The binder covers a strongly basic face of the target, a cytochrome c domain-containing protein from Campylobacterales. Proteins of this family typically carry heme and pass electrons.

Target sequence: MRTFYATVALTLLTASSMLNAATYKGQKIYIETCKECHGGGQALAASKKQRIWAKMMDNQGEKLAQIHLNSKKADASWPYFNSKTYTKNAKHLEDFLVEYAADSGNVPACN

Starting binder sequence: GKKVSIEELKKASFEFMKENGYTENAKEYAKVFFKGAEEFKEKYGTDDADEFLDNEEEAKKLYKKYAKNPKVAKNFSVALGIALIVADELQN

The covered surface runs from Ser47 to Lys73 of the target, across helices and the loops beside them. It is crowded with positive charge: Lys48, Lys49, Arg51, Lys55, Lys63, Lys72 and Lys73. Among those charges lie a few greasy side chains, Ile52, Met56 and Ile67, and a polar edge formed by Gln66, Asn70 and Ser71.

The starting binder, a helical minibinder of 92 residues, met this surface in three ways. The end of its first helix and the loop after it (Asn20 to Thr23) hydrogen-bonded along the target's 67 to 72 stretch. Acidic residues on helices 3 and 4 (Asp50, Asp54, Glu56) faced arginine and lysine. Helix 5 laid Ser77, Val78, Leu80, Leu84, Ile85 and Asp88 along the middle. Everything said here about binding, structures and outcomes alike, comes from computed predictions, not measurements.

Each variant below was built on the current lead, the best design up to that point.

## Leu80 to Met

This mutation on helix 5 of the binder was predicted to be strongly harmful, so the starting design remained the current lead. Leu80 had rested against the target's Lys63, covering the nonpolar part of that long side chain. With Met80 the model no longer settled on a dependable placement of the binder, so no new contacts can be read. Both side chains are nonpolar, so the likeliest difference is shape: methionine is longer and more flexible than leucine.

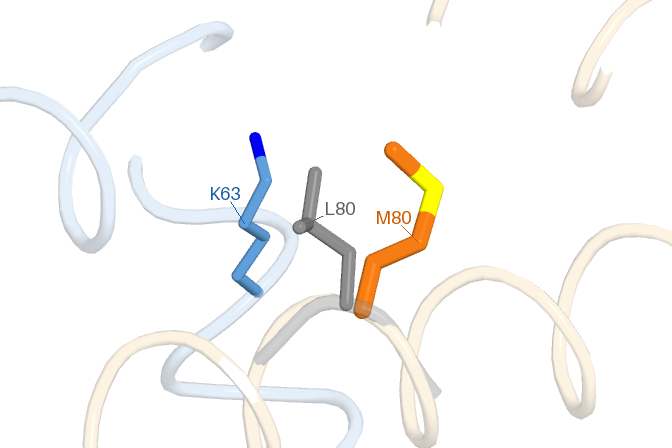
Leu80 to Met, with the variant laid onto the earlier design's pose and the target's Lys63 drawn; the old side chain is gray, the new one orange and the target blue. These views use one predicted model apiece and draw its polar contacts as dashes; a bond that most other predictions lack is treated as absent in the text.

## Asn92 to Gln

Here the last residue of the binder changed, and the mutation was predicted to be helpful. The variant became the current lead, and Gln92 was carried forward. Asn92 had only grazed the target's Ser47. Gln92 used its side chain to hydrogen-bond to the backbone of Ser47. The two residues carry the same amide group, but glutamine is one carbon longer, and that extra reach probably made the bond possible.

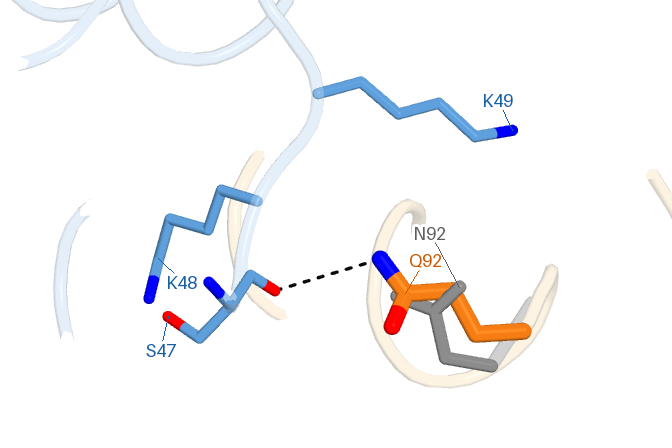
Asn92 to Gln, with the target's Ser47, Lys48 and Lys49 drawn.

## Asp54 to Glu

Although it kept the negative charge, this helix 3 mutation was predicted to be strongly harmful, and the lead with Gln92 stood. Asp54 had formed salt bridges with both Arg51 and Lys55 of the target. With Glu54 the predicted complex lost its definite arrangement. Since the charge was unchanged, the longer side chain is the natural suspect; it may not fit where the shorter acid did.

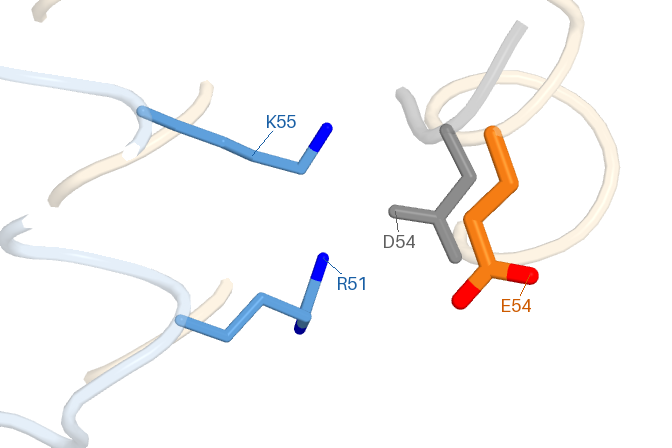
Asp54 to Glu, with the variant laid onto the earlier design's pose and the target's Arg51 and Lys55 drawn.

## Glu56 to Gln, Ile85 to Met and Gln91 to Glu

Together these three mutations were predicted to be strongly harmful, and the current lead did not change. Glu56, on helix 4, had made a salt bridge with the target's Lys63. Ile85, on helix 5, had packed against Lys48 and Met56, while Gln91 sat near Lys49 with little contact. The variant gave no reliable pose. Replacing Glu56 with neutral glutamine removed a charge that suited Lys63, which may have contributed, but the three changes cannot be separated.

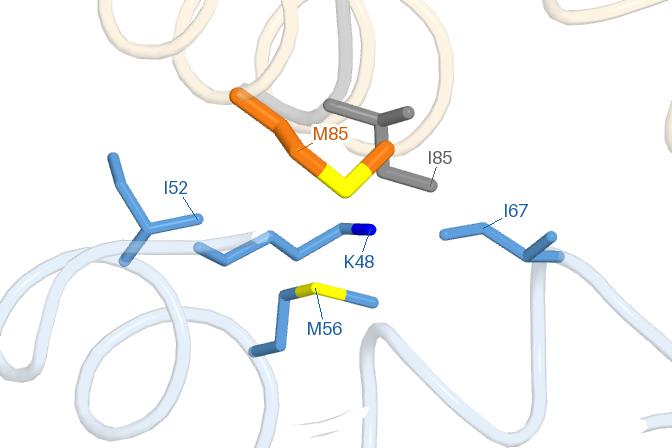
Ile85 to Met, with the target's Lys48, Ile52, Met56 and Ile67 drawn.

## Tyr22 to His

Changing this loop residue was predicted to be strongly harmful, and the lead was kept. Tyr22 had done two jobs at once: its side chain hydrogen-bonded to the backbone of the target's Ile67, and its ring packed against Ile67, Asn70 and Ser71. With His22 the binder no longer had a trustworthy position on the target. Histidine is also aromatic and polar, but its ring is smaller, so it probably could not fill the same space.

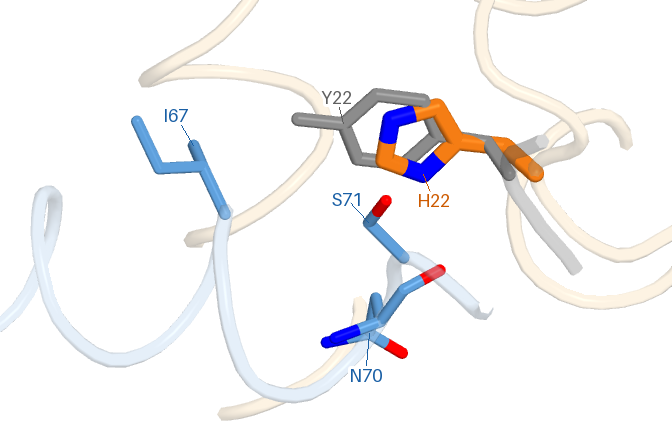
Tyr22 to His, with the variant laid onto the earlier design's pose and the target's Ile67, Asn70 and Ser71 drawn.

## Val32 to Asp

This mutation on helix 2 was predicted to be strongly harmful, even though Val32 had no steady contact with the target. The current lead stayed in place. The contacts therefore cannot explain the result, and the variant's own pose was too uncertain to help. One possibility is that a charged side chain in place of a greasy one disturbed the binder itself.

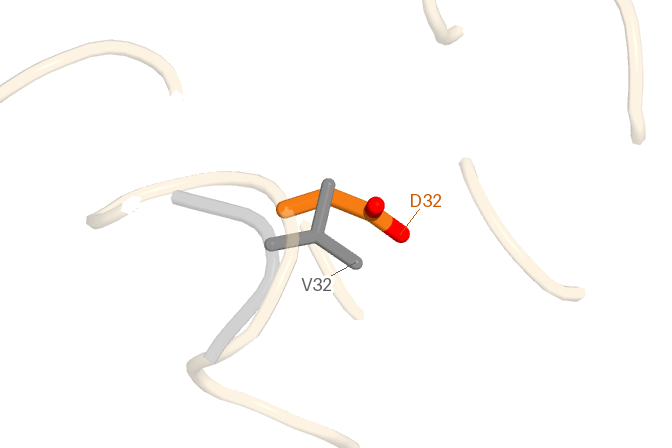
Val32 to Asp, with the variant laid onto the earlier design's pose; no target residue is close enough to be drawn.

## Ala26 to Val

A small change on helix 2, this too was predicted to be strongly harmful, leaving the lead as it was. Ala26 had sat close to the target's Asn70 with only light contact. Once valine took its place, the model could not place the binder with any assurance. Valine is bulkier, and there may have been too little room for it beside Asn70.

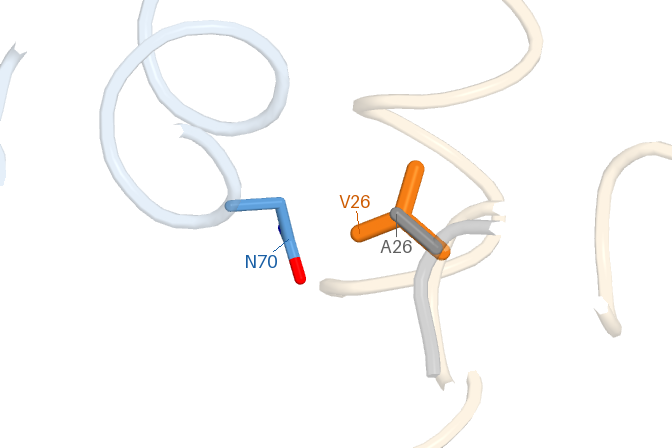
Ala26 to Val, with the variant laid onto the earlier design's pose and the target's Asn70 drawn.

## Glu19 to Ile, Asn20 to Tyr and Val78 to Trp

This triple variant was predicted to be strongly harmful, and the current lead held. Its contacts could be read. Trp78, on helix 5, still packed against the target's Gln66 and Asn70 and added Ile67. At the end of helix 1, however, the backbone hydrogen bond from residue 20 to Ser71 was gone, and Tyr20 merely brushed Lys73, as did Ile19. Nearby, Gly21 lost its backbone pairing with Lys72, and Tyr22 lost both its hydrogen bond to Ile67 and its packing there. The larger tryptophan surface did not make up for this disrupted loop, though which mutation caused the disruption is unknown.

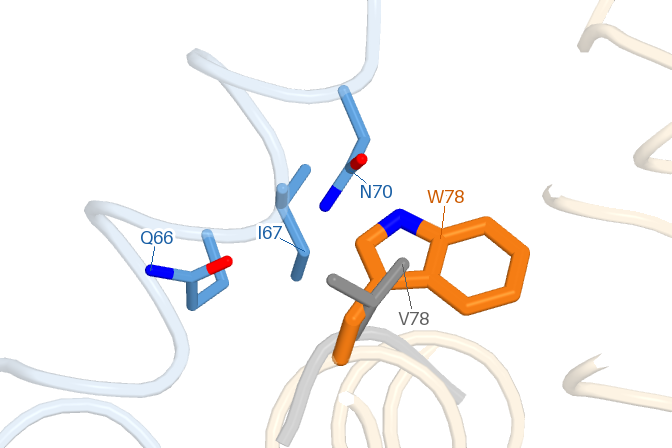
Val78 to Trp, with the target's Gln66, Ile67 and Asn70 drawn.

## Gly21 to Thr, Val78 to Asn and Gln92 to Asp

These mutations, too, were predicted to be strongly harmful as a set, and the lead remained. On paper, two of them gained contacts. Thr21 kept the backbone pairing with the target's Lys72 and added a side-chain hydrogen bond to the backbone of Lys73. Asn78 kept the packing on Gln66 and Asn70 and added a hydrogen bond to Asn70. Asp92, by contrast, lost the bond to Ser47 that Gln92 had made. That loss may have counted, but it hardly seems enough to explain so large a drop.

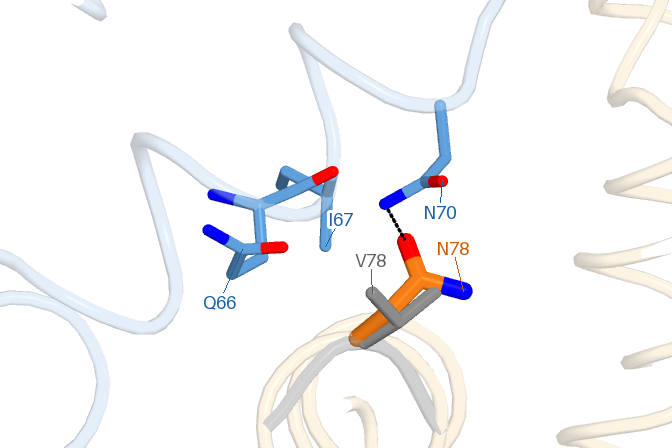
Val78 to Asn, with the target's Gln66, Ile67 and Asn70 drawn.

## Asp50 to Pro, Leu84 to Tyr and Gln92 to Leu

The combination was predicted to be strongly harmful, so nothing was carried forward. Pro50, on helix 3, could not replace the salt bridge that Asp50 had made with the target's Arg51, and neighboring Asp54 lost its bridge to Lys55. Leu92 gave up the hydrogen bond to Ser47. Tyr84, on helix 5, still packed on Lys55, Met56 and Lys63, just as Leu84 had. The likeliest reason is the loss of polar and charged contacts against a basic surface, but the blame cannot be divided among the three.

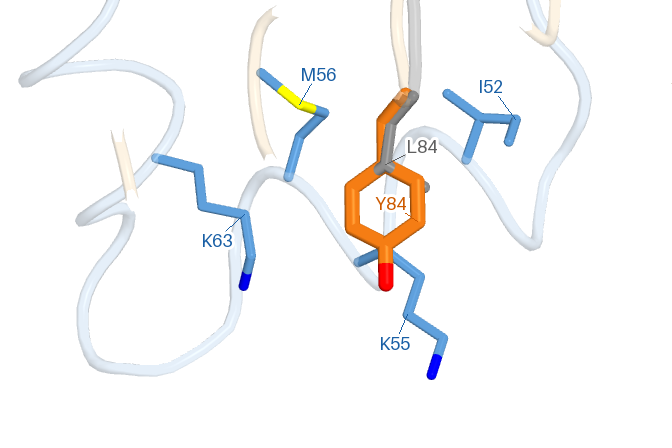
Leu84 to Tyr, with the target's Ile52, Lys55, Met56 and Lys63 drawn.

## Tyr22 to Thr, Asp54 to Trp and Val78 to Gln

Another three-part variant, this one was predicted to be strongly harmful, and the current lead was unchanged. Thr22 removed the aromatic ring that had covered Ile67, Asn70 and Ser71 of the target. Trp54 removed the negative charge that had paired with Arg51 and Lys55. Gln78 replaced a greasy contact with Gln66 and Asn70 by a polar side chain. No believable complex emerged, so the separate effects stay hidden; losing both the ring and the acid is a reasonable explanation.

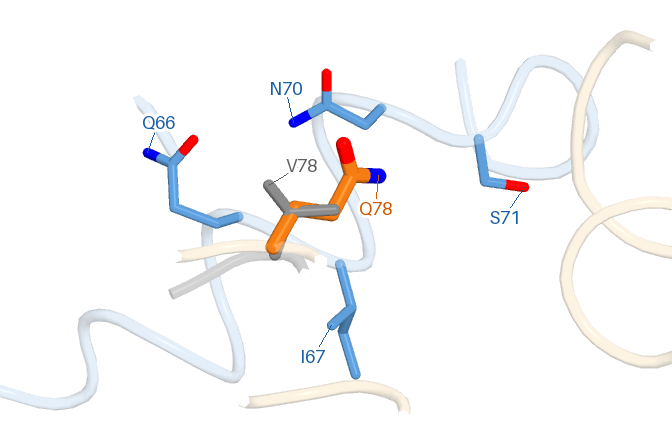
Val78 to Gln, with the variant laid onto the earlier design's pose and the target's Gln66, Ile67, Asn70 and Ser71 drawn.

## Leu80 to Met, with Gln92 in place

The first mutation was tried again, now on the lead that carried Gln92. It was again predicted to be strongly harmful, and the lead stayed. Leu80 still rested on the target's Lys63, and Met80 again left the binder without a settled position. The new end of the chain did not rescue the change, which fits the earlier suggestion that leucine's shape matters here.

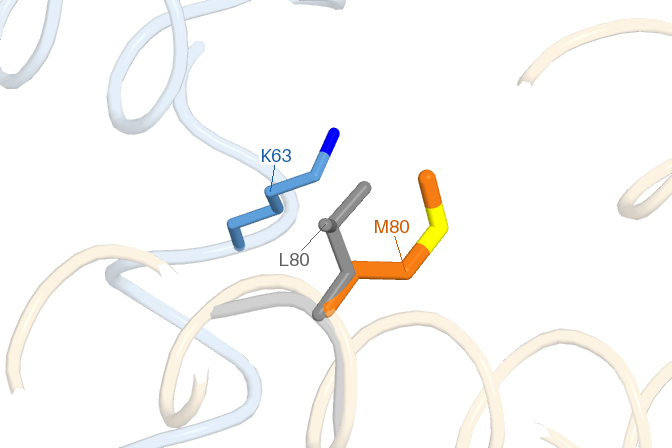
Leu80 to Met, with the target's Lys63 drawn.

## Asn20 to Tyr

On its own, this mutation at the end of helix 1 was predicted to be strongly harmful, and the lead was retained. The backbone of Asn20 had hydrogen-bonded to the target's Ser71. With Tyr20 the modelled pose could not be relied on. Because the original bond came from the backbone, the side chain's chemistry was not lost directly; a bulky ring may instead have disturbed the close approach of the chain.

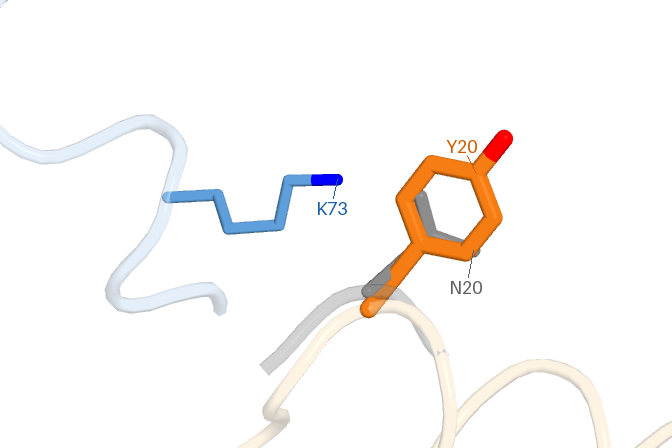
Asn20 to Tyr, with the variant laid onto the earlier design's pose and the target's Lys73 drawn.

## Tyr63 to Phe, Val78 to Ala and Leu84 to Glu

This triple variant was predicted to be helpful and became the current lead, so Phe63, Ala78 and Glu84 were all carried forward. Glu84 kept Leu84's packing on the target's Lys55, Met56 and Lys63 and added salt bridges to both lysines. Ala78 touched Gln66 and Asn70 more lightly than Val78 had, while Ala26 now packed on Asn70 and Lys74 on Gln66. Phe63, on helix 4, had no steady target contact, like the tyrosine before it.

There were losses as well: Asp50 no longer bridged to Arg51, and Ile85 and Asp88 no longer packed on Lys48. The new acid between two lysines is the clearest candidate for the gain, though the three mutations were never tested apart.

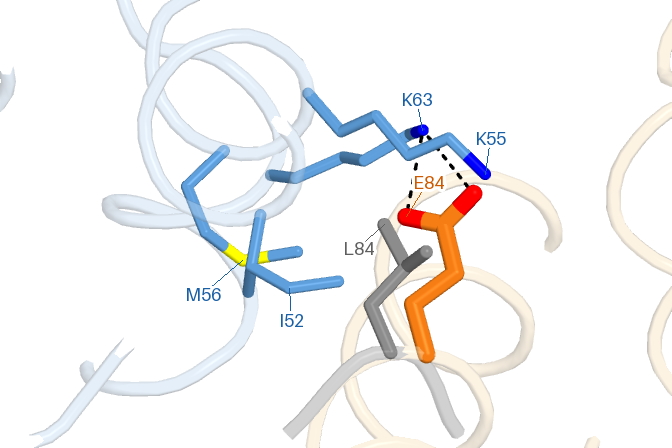
Leu84 to Glu, with the target's Ile52, Lys55, Met56 and Lys63 drawn.

## Glu56 to Lys

Reversing the charge at this helix 4 position was predicted to be strongly harmful, and the lead with Glu84 stayed. Glu56 had held a salt bridge with the target's Lys63. Lys56 would bring positive charge towards positive charge, and repulsion is the probable reason that the predicted complex lost its clear arrangement.

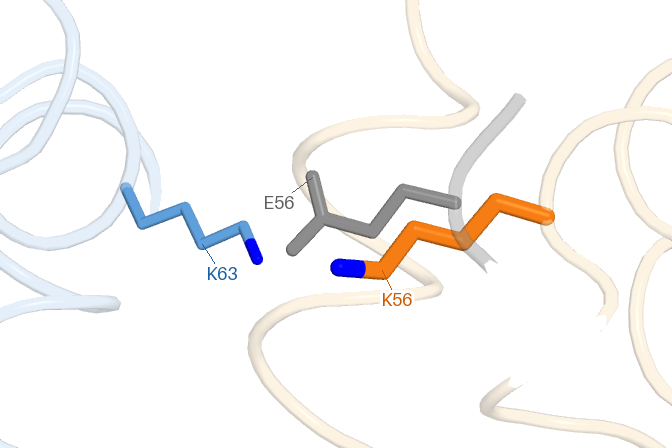
Glu56 to Lys, with the target's Lys63 drawn.

## Gly81 to Glu

This helix 5 mutation was predicted to be strongly harmful, and the current lead was kept. Gly81 had lain close to the target's Met56, Lys63 and Ile67, with light contact only. Glu81 brought an acid near a lysine, yet the model found no convincing pose. Glycine has no side chain, so the added bulk probably outweighed any benefit from the charge.

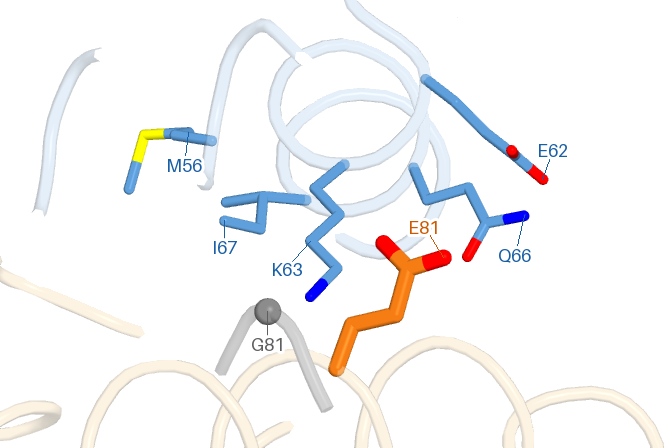
Gly81 to Glu, with the target's Met56, Glu62, Lys63, Gln66 and Ile67 drawn.

## Glu56 to Pro, Ile85 to Val and Asp88 to Glu

As a group, these were predicted to be strongly harmful, and the lead did not move. Glu56 had bridged to the target's Lys63, Ile85 had packed on Met56 and Ile67, and Asp88 had packed on Ile52. The variant offered no dependable arrangement to compare. Pro56 lost the acid facing Lys63, a plausible cause, but the milder changes at 85 and 88 cannot be cleared or blamed.

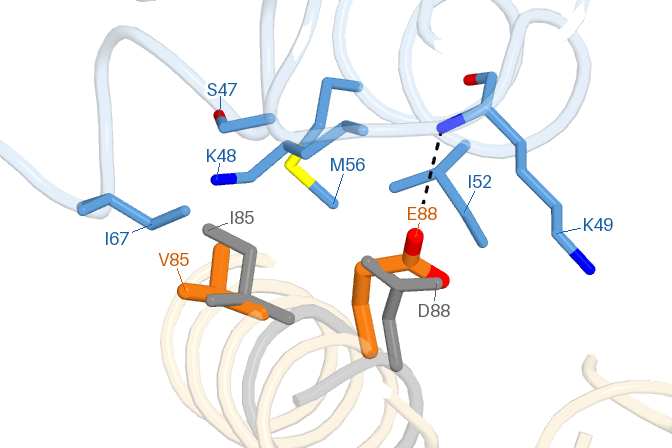
Ile85 to Val and Asp88 to Glu, with the target's Ser47, Lys48, Lys49, Ile52, Met56 and Ile67 drawn.

## The final design

The best design overall was the last lead, carrying Phe63, Ala78, Glu84 and Gln92. It was predicted to be far better than the starting binder, with a confident modelled interface.

Final binder sequence: GKKVSIEELKKASFEFMKENGYTENAKEYAKVFFKGAEEFKEKYGTDDADEFLDNEEEAKKLFKKYAKNPKVAKNFSAALGIAEIVADELQQ

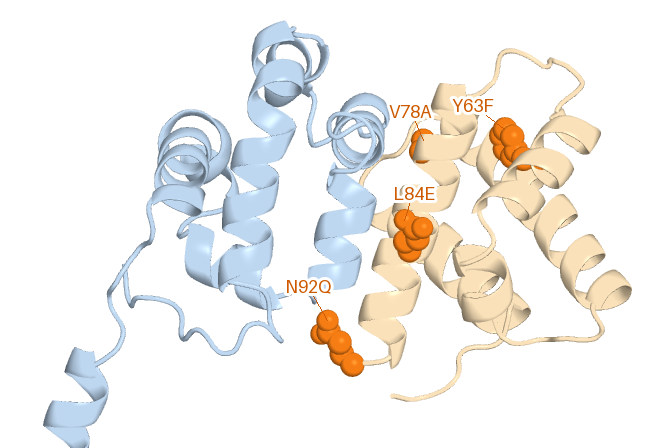
The whole final complex, with the target in pale blue, the binder in pale orange and the side chains that differ from the start shown as orange spheres.

## What this target wants from a binder

The predictions favor negative charge placed precisely among the target's lysines and arginine. Position 56 should stay glutamate: every variant without it fared badly, and the lysine swap did so alone. Position 54 favors aspartate, since even glutamate failed there. Glutamate at 84 looks valuable between Lys55 and Lys63, although its benefit was seen only alongside two other mutations. Asp50 seems less essential, as the final design was predicted to do well without its salt bridge.

The loop contacts deserve protection. Position 22 favors tyrosine, which combines an aromatic ring with a hydrogen bond to Ile67. Asn20 is best left alone so that its backbone can keep meeting Ser71. At the end of the chain, glutamine at 92 is favored for its reach to the backbone of Ser47.

Where the two proteins run close, side chains should fit closely. Leucine is favored at 80, alanine at 26 and glycine at 81. Alanine at 78 was part of a successful set, while tryptophan, asparagine and glutamine there appeared only in failing ones, so a small residue is a reasonable but unproven choice. Ile85 and Asp88 are sensibly kept, because their replacements were never tested alone.

What to avoid is positive charge facing Lys63, extra bulk at tight positions, and giving up an established polar contact for more surface. Val32 adds a last caution: a residue that does not touch the target can still matter to the prediction.